Q: What can be learned from these two sequences?
Target, the rosid 14-3-3-like protein GF14 lambda: MLPSSSSSSCSGSTPATQLTVKSSLCRLQKCDRLRTAWRIISSIEQKGGKNEEHVVLVKEYRSKMEGDLSYVCASILTLLDSNLISTVAASLSKVFYLKMKGDYQRYLAEFKVDDERKAAAEDTMLSYTTSITFYNGVWL
Starting minibinder, 67 residues: MSSFRSAFSPRQLERLLRLILDYLRSNGISADKARDAFEVFLEPFGDFRDSPPFRELEDEFKERFGR

Folding the sequences together gives this model.
């Protein structure tokens, strides 16, 4: 469904960003692996309450992974805003990149709490709404 | 590069990896998800992955999730 599954070797269809496309695929794959690992460590943390050293260790590792997730999501979002959405003239490609932006904002909302979660959720809705509005506006 | 690794002793890191392996084993996580998650868990350990305790854990992981 998402472009993260498309192979990046010699596609040749995006003339402006060869190195960016390869680097972007690595970041997308890293994000997927981090999200999976985060779910696992969070499940282990929820089982906890036995050994105090264990609880501290698992909690600190989850915090480390959340930092890595924040960094990777921010890197992908910056790429979308700076290099892909802002430079694409073709309406369909822009719709696709705005949908991706919503996806990675949603991933931030999965582990953020309080105000950061609320902000990420609002940003998600804005990105998806903008994508839909832009798609519909292409015919007007 | 060693900020996370230096926050914990080698014994603590081995214990964390053992907890993760036990969870993956006990909860029927698919082989694909287990491999993806395990590599992420090992990434901060760098050269520590070459130590005998981690080689044993990695071998156990491959035996159970390597297919």
């Amino acid at each position: 469904m998402l472009p993260s599954s498309s192979s990046s070797s010699c596609s040749g269809s995006t003339p402006a960003t060869q190195l960016t496309v390869k680097s972007s695929l690595c970041r997308l794959q890293k994000c997927d692996r981090l999200r999976t690992a985060w779910r696992i460590i969070s499940s282990i943390e929820q089982k906890g309450g036995k050994n105090e050293e264990h609880v501290v260790l698992v909690k600190e590792y989850r915090s480390k992974m959340e930092g890595d997730l924040s960094y990777v999501c921010a890197s992908i979002l910056t790429l979308l805003d700076s290099n892909l959405i802002s430079t694409v003239a073709a309406s369909l490609s822009k719709v696709f990149y705005l949908k991706m932006k919503g996806d990675y904002q949603r991933y931030l909302a999965e582990f953020k709490v309080d105000d950061e979660r609320k902000a990420a959720a609002e940003d998600t809705m804005l990105s998806y709404t903008t994508s839909i509005t832009f798609y519909n506006g292409v015919w007007l | 590069m060693s900020s996370f690794r230096s926050a914990f002793s080698p014994r603590q890191l081995e214990r964390l990896l053992r907890l993760i392996l036990d969870y993956l084993r006990s909860n029927g996580i698919s082989a694909d998800k287990a491999r993806d998650a395990f590599e992420v868990f090992l990434e901060p350990f760098g050269d520590f992955r070459d130590s005998p305790p981690f080689r044993e854990l990695e071998d156990e992981f491959k035996e159970r999730f390597g297919r």

A: The target site is helical. It offers a hydrophobic surface that includes L34, A37, I40, I41, I44, L57, V58, Y61 and M65, alongside charged residues such as K30, R33, E53, K64 and D68. Every structure and effect on binding here is a computed prediction, with nothing measured.

Q: The first mutant is L19I with A37G. Binder L19, in helix 2, rests on target H54, while binder A37, in helix 3, grazes target T36, A37 and I40. What happens?

A: The pair is predicted to be tolerated, and the start remains the running best. I19 keeps target H54 and adds V58, though binder Y23 loses its hydrogen bond to target S43. Isoleucine probably preserves the hydrophobic bulk of leucine.

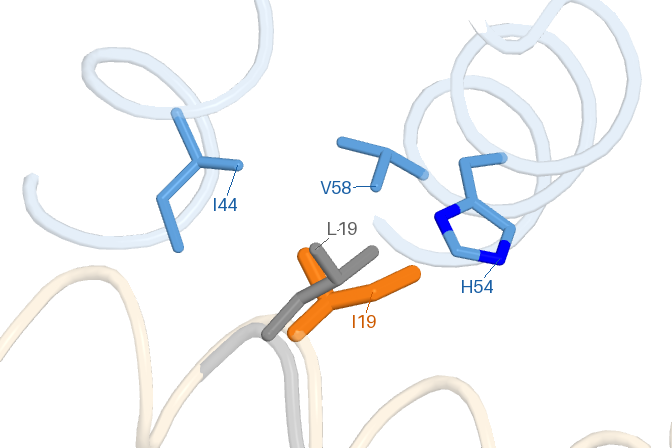
L19I beside target I44, H54 and V58, with the old side chain gray, the new one orange and target residues blue. Throughout, dashed lines are the polar contacts of just the one model drawn; the description keeps to bonds found in a majority of the models.

Q: What about F41D with E43L, both in helix 3? Binder F41 lies against target A37, I40, Y61 and M65, with a backbone hydrogen bond to Y61. Binder E43 pairs with target K30.

A: Predicted binding is about unchanged, so neither is kept. The binder shifts, D41 forms a salt bridge with target R33, and L43 finds no lasting partner. New contacts, including binder F38 on target A37, may offset the lost ring.

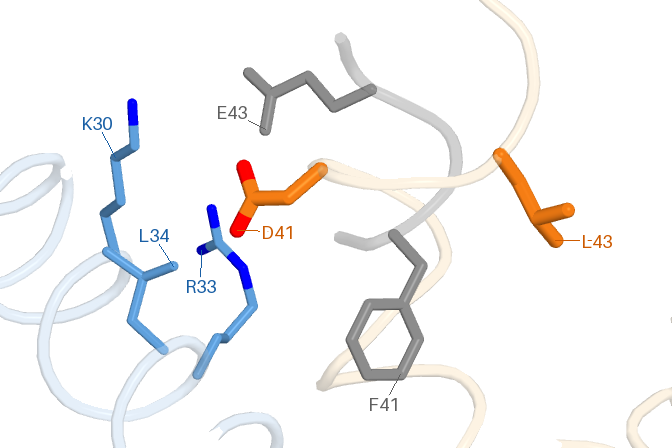
F41D and E43L near target K30, R33 and L34, with the old binder laid onto the new pose.

Q: And Y23F, L24G and A37H? Binder Y23 contacts target I40, S43, I44 and K47, hydrogen bonding to S43. Binder L24 touches target I40, which binder A37 skims.

A: This mutant is predicted to bind worse, and its placement is uncertain. The lost hydroxyl seems an insufficient explanation, since that hydrogen bond was dispensable earlier. Glycine may loosen helix 2, or histidine may crowd the interface.

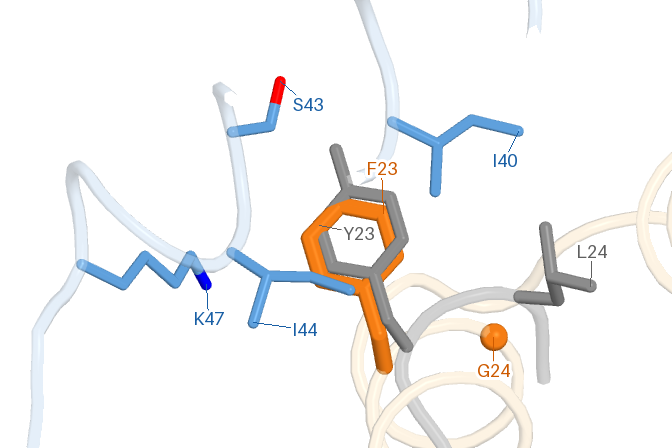
Y23F and L24G with target I40, S43, I44 and K47.

Q: How do F8W, R15N and L24Y fare? Binder F8, in a loop, sits on target L57 and E60, binder R15 forms a salt bridge with target E53, and binder L24 meets target I40.

A: They are predicted to be severely damaging, and no reliable arrangement emerges. The larger rings may not fit, and asparagine favors helices less than arginine does, but these effects cannot be separated.

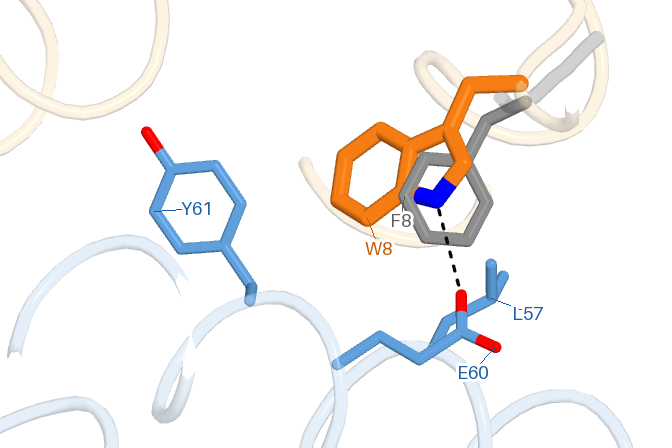
F8W next to target L57, E60 and Y61.

Q: Take F8M, L16Q and L42W. Binder F8 covers target L57 and E60, binder L16 leans on target Y61, and binder L42 only brushes that tyrosine.

A: Together they are predicted to destabilize the complex greatly, leaving the binding geometry unresolved. Glutamine puts a polar amide against a hydrophobic surface, a plausible cost, though the other mutations may contribute.

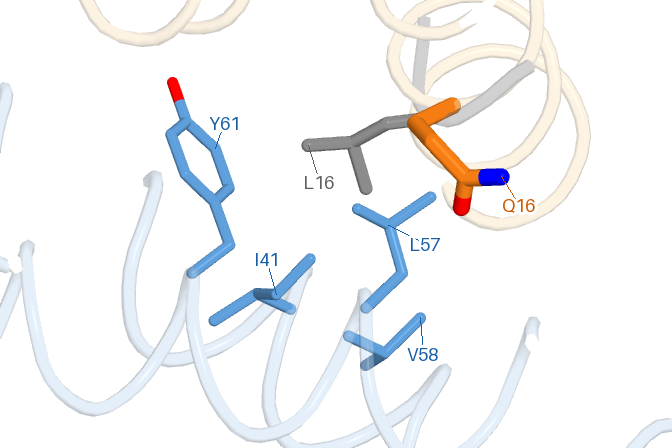
L16Q among target I41, L57, V58 and Y61, with the mutant laid onto the earlier pose.

Q: What of L19G with I20M? Binder L19 contacts target H54, and binder I20 lightly touches target I41, I44 and Y61.

A: The prediction is much worse binding, without a dependable pose. Unlike the tolerated isoleucine, glycine at 19 removes the side chain and could weaken the helix. Methionine's share is unknown.

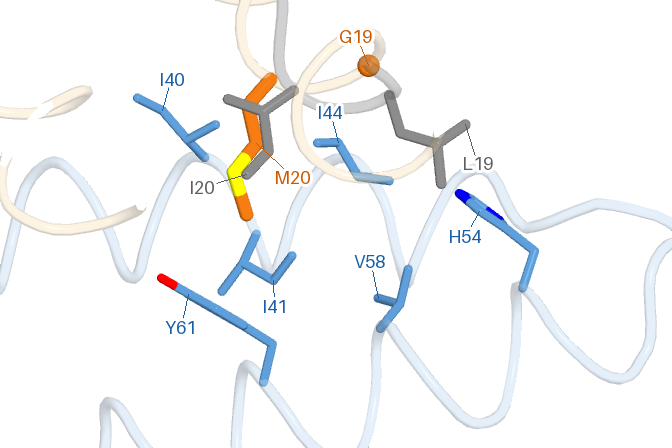
I20M and L19G facing target I40, I41, I44, H54, V58 and Y61.

Q: Suppose the mutations are I20G, L42I and E43G. Binder I20 skims target I41, I44 and Y61, binder L42 grazes target Y61, and binder E43 pairs with target K30.

A: That is predicted to be highly damaging, with no convincing placement. The K30 salt bridge was lost earlier without harm, so a likelier cause is the cavity at 20 or the flexibility of a glycine in each of two helices.

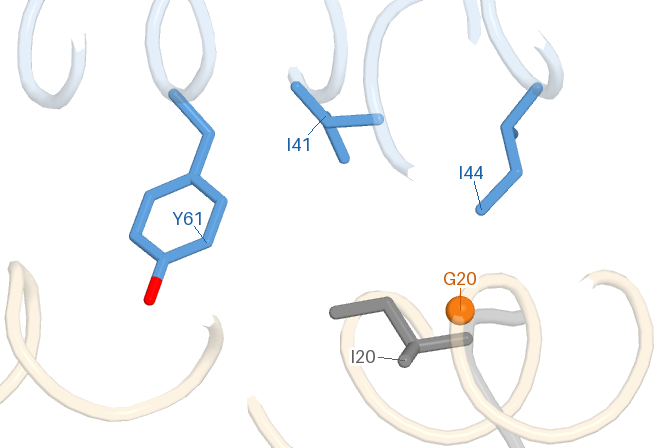
I20G near target I41, I44 and Y61, with the mutant laid onto the earlier pose.

Q: And L16K with A37Q? Binder L16 rests against target Y61, and binder A37 lies just within reach of target T36, A37 and I40.

A: This pair is predicted to bind far worse, and the pose is in doubt. Lysine may bury a charge, and glutamine may need more room than position 37 offers. Both polar replacements of L16 fare badly, though neither comes alone.

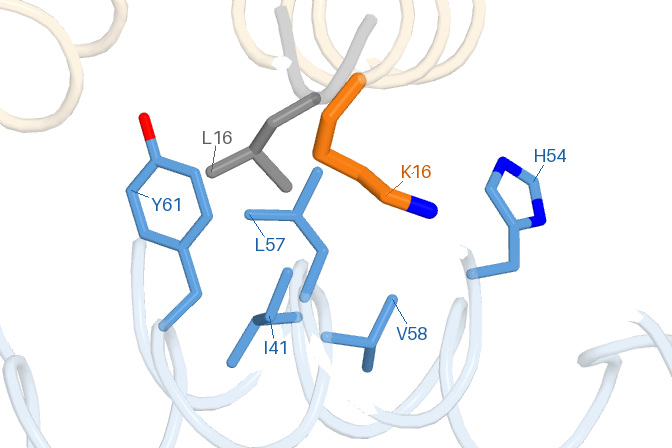
L16K amid target I41, H54, L57, V58 and Y61.

Q: Now K33D and P44D, in helix 3. Binder K33 touches target T36, and binder P44 sits on target Y61.

A: They are predicted to stabilize the complex greatly, and this mutant becomes the running best. D33 still touches target T36. D44 keeps against target Y61, hydrogen bonds to it and forms a salt bridge with K64, despite the like charge of D68 nearby. Binder L16 gains target V58, while binder F41 loses target I40 and its backbone bond to Y61. The new polar links plausibly help, as might removing a proline from a helix, but D33 may share the credit.

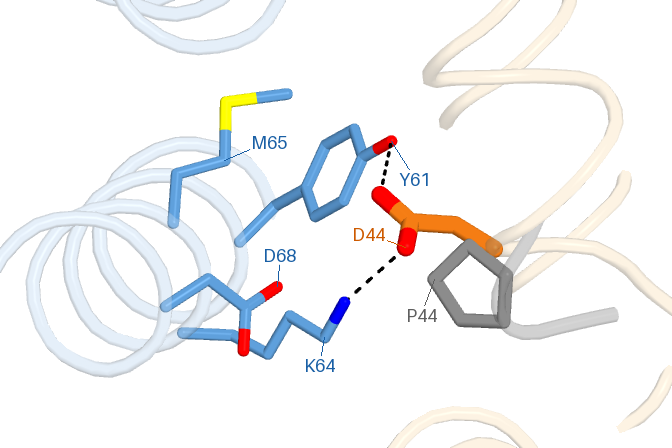
P44D with target Y61, K64, M65 and D68.

Q: On that background, what do L19F, V40L and F41I do? Binder L19 meets target H54, binder V40 contacts target R33, L34 and A37, and binder F41 now covers target A37, I41, Y61 and M65.

A: Much worse binding is predicted, with no trustworthy arrangement. All three stay hydrophobic, which suggests that shape matters here too.

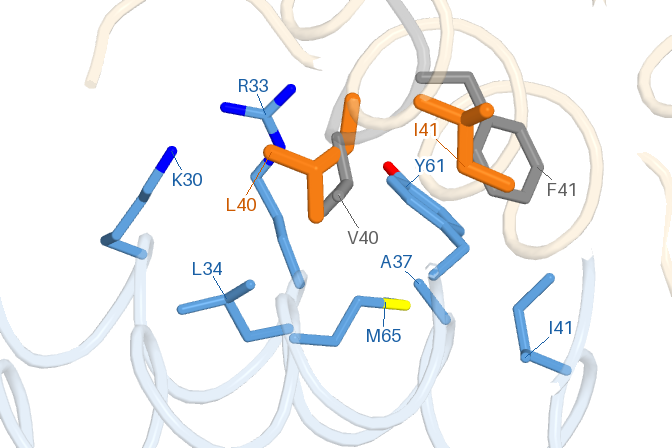
V40L and F41I against target K30, R33, L34, A37, I41, Y61 and M65.

Q: How about F8L with Y23H? Binder F8 lies on target L57 and E60, and binder Y23 on target I40, S43 and I44.

A: These are predicted to be tolerated, leaving the running best as it is. L8 only grazes target L57, while binder F4 picks up target E60. H23 contacts target S43, I44 and K47, so a smaller polar ring apparently suffices.

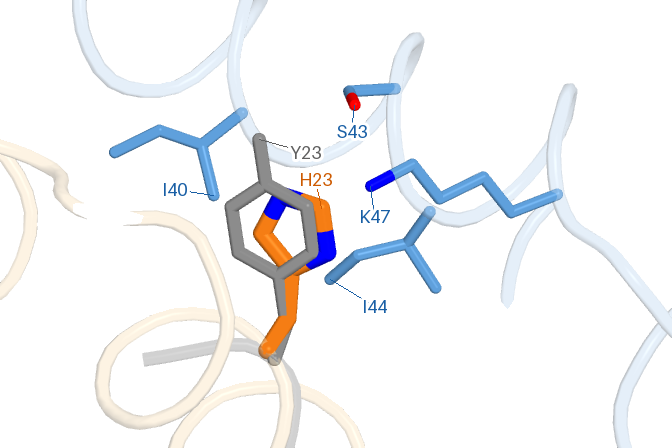
Y23H beside target I40, S43, I44 and K47.

Q: And F8L with R15L and V40I? Binder F8 touches target L57 and E60, binder R15 pairs with target E53 and touches L57, and binder V40 sits on target R33, L34 and A37.

A: The combination is predicted to be advantageous, and all three are carried into the new running best. L15 trades the salt bridge for packing against target E53, H54 and L57. I40 retains valine's contacts and reaches target K30. L8 again only grazes L57, so the gain probably comes from fuller packing at 15, 40 or both.

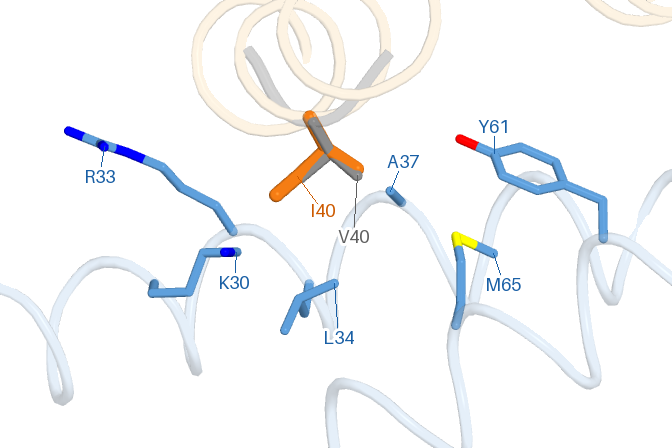
V40I with target K30, R33, L34, A37, Y61 and M65.

Q: What about F48A and K62L? Binder F48 is in a loop and binder K62 in helix 4, neither in lasting contact with the target.

A: The predicted effect is neutral, and they are not kept. The replacements make no steady contact either, which probably explains it.

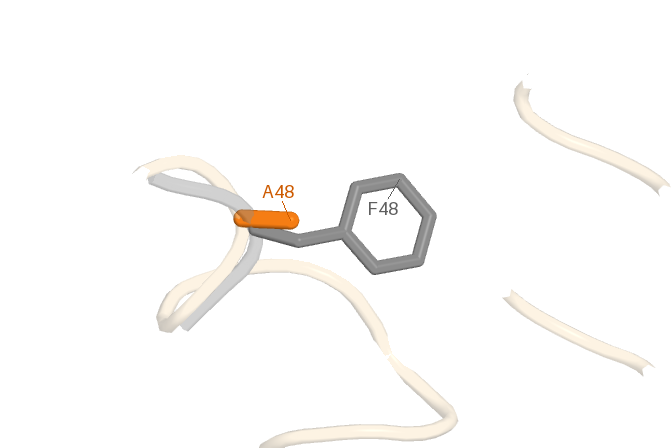
F48A, with no target residue close enough to be drawn.

Q: Consider I40T with D44E. Binder I40 contacts target K30, R33, L34 and A37. Binder D44 hydrogen bonds to target Y61 and pairs with K64.

A: They are predicted to bind about as well as the running best, which stays. T40 keeps target A37 and hydrogen bonds to the backbone of R33, perhaps offsetting lost packing. E44 loses the hydrogen bond to Y61 but keeps the salt bridge, suggesting that the charge matters more.

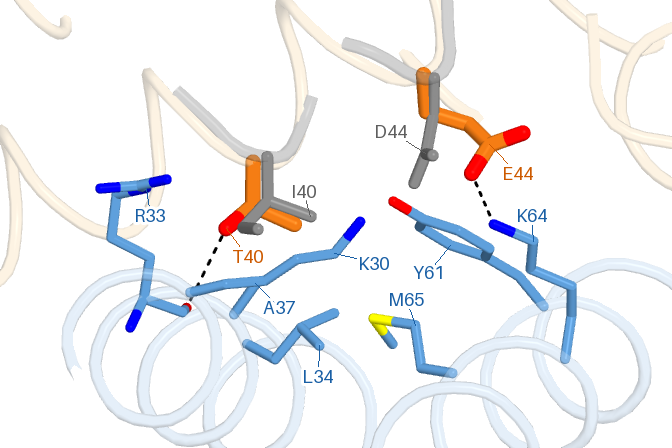
I40T and D44E near target K30, R33, L34, A37, Y61, K64 and M65.

Q: What follows from E39F and F45H, in helix 3? Binder E39 lies against target R33, and binder F45 against target Y61.

A: They are predicted to destabilize the complex severely. Neither new side chain holds a target contact, and binder D44 stops packing on Y61. Uncovering that tyrosine may be costly, as may removing an acid beside R33.

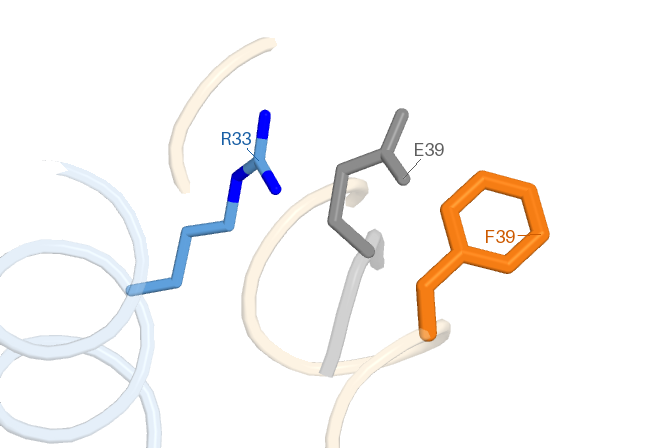
E39F next to target R33.

Q: And R11W with I40Y? Binder R11, in helix 2, forms a salt bridge with target E53, and binder I40 sits on target K30, R33, L34 and A37.

A: This mutant is predicted to bind worse. W11 merely brushes E53. Y40 gives up target K30 but reaches M65 and hydrogen bonds to K64, while binder N27 loses its hydrogen bond to target K47. The large ring may displace the binder, and the lost salt bridge may add to the cost.

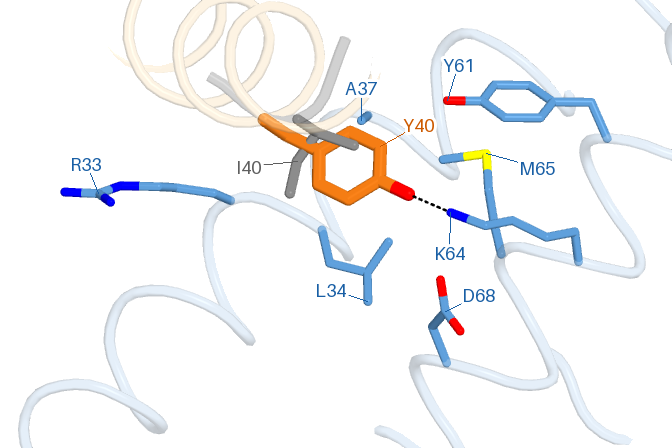
I40Y among target R33, L34, A37, Y61, K64, M65 and D68.

Q: How do Y23V, I40F and F45L compare? Binder Y23 covers target I40, S43 and I44, binder I40 covers target K30, R33, L34 and A37, and binder F45 touches target Y61.

A: They are predicted to be very damaging. V23 keeps only target I44, F40 only L34 and A37, and L45 has no steady partner. Binder E43 gains a salt bridge with target R33, but contacts with target T36 and K47 vanish. Thinner packing at all three positions is the likely cause.

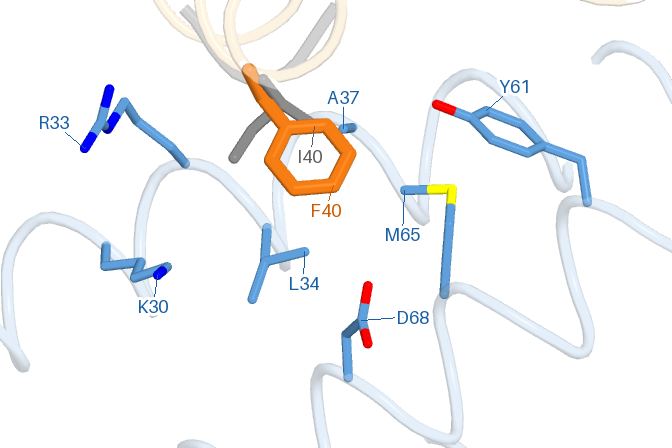
I40F with target K30, R33, L34, A37, Y61, M65 and D68.

Q: What about F4Y, L8I and F41P? Binder F4, in helix 1, contacts target E60, Y61 and K64, binder L8 skims target L57, and binder F41 lies on target A37, I41 and Y61.

A: Far worse binding is predicted. Y4 and I8 keep their predecessors' contacts, while P41 touches only target Y61 and M65, and binder E39 and I40 lose target R33 and A37, respectively. Since aspartate at 41 was tolerated, proline distorting helix 3 seems a better explanation than the missing ring alone.

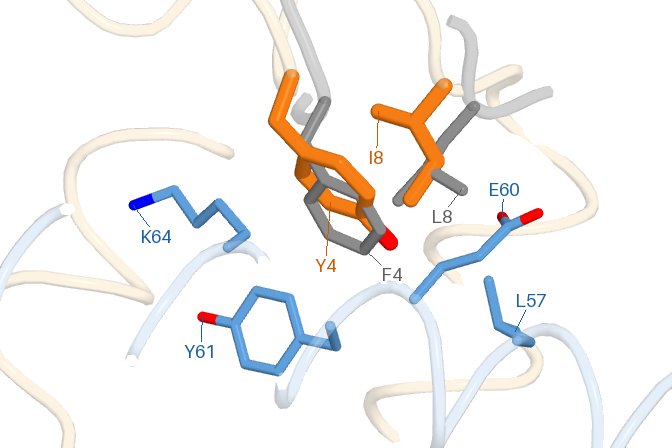
F4Y and L8I near target L57, E60, Y61 and K64.

Q: Which design is best overall?

A: The one carrying F8L, R15L, K33D, V40I and P44D. It is predicted to bind far better than the start, with a confidently modelled interface.
Final sequence: MSSFRSALSPRQLELLLRLILDYLRSNGISADDARDAFEIFLEDFGDFRDSPPFRELEDEFKERFGR

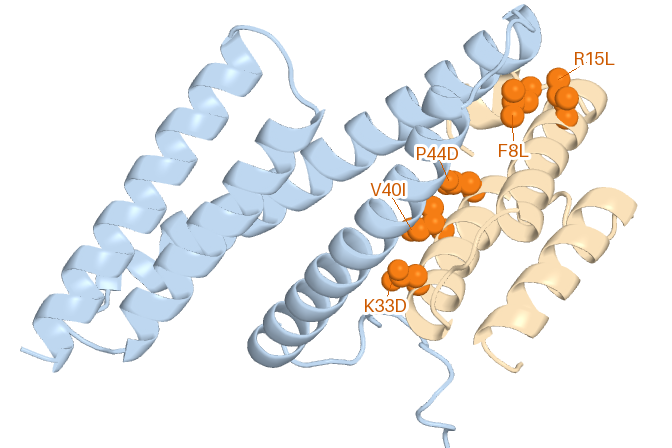
The final complex, with the target pale blue, the binder pale orange and side chains that differ from the start as orange spheres.

Q: What does this target want from a binder?

A: The predictions favor hydrophobic packing from helices 2 and 3, edged with complementary charges. Binder F4, L16, F41 and F45 surround target Y61, and an acid at binder 44 pairs with target K64. Aliphatic side chains at binder 15, 16, 19 and 20 cover target H54, L57, V58 and I41. Tyrosine or histidine suits binder 23, against target S43 and I44. Binder 40, beside target R33 and A37, accepts the beta-branched valine, isoleucine or threonine, and binder 37 seems best kept small.

The predictions disfavor polar residues at binder 16, glycine at 19, 20 or 24, large rings at 40, proline at 41 and replacing F45. These mutations all come in combinations, so each warning is an inference.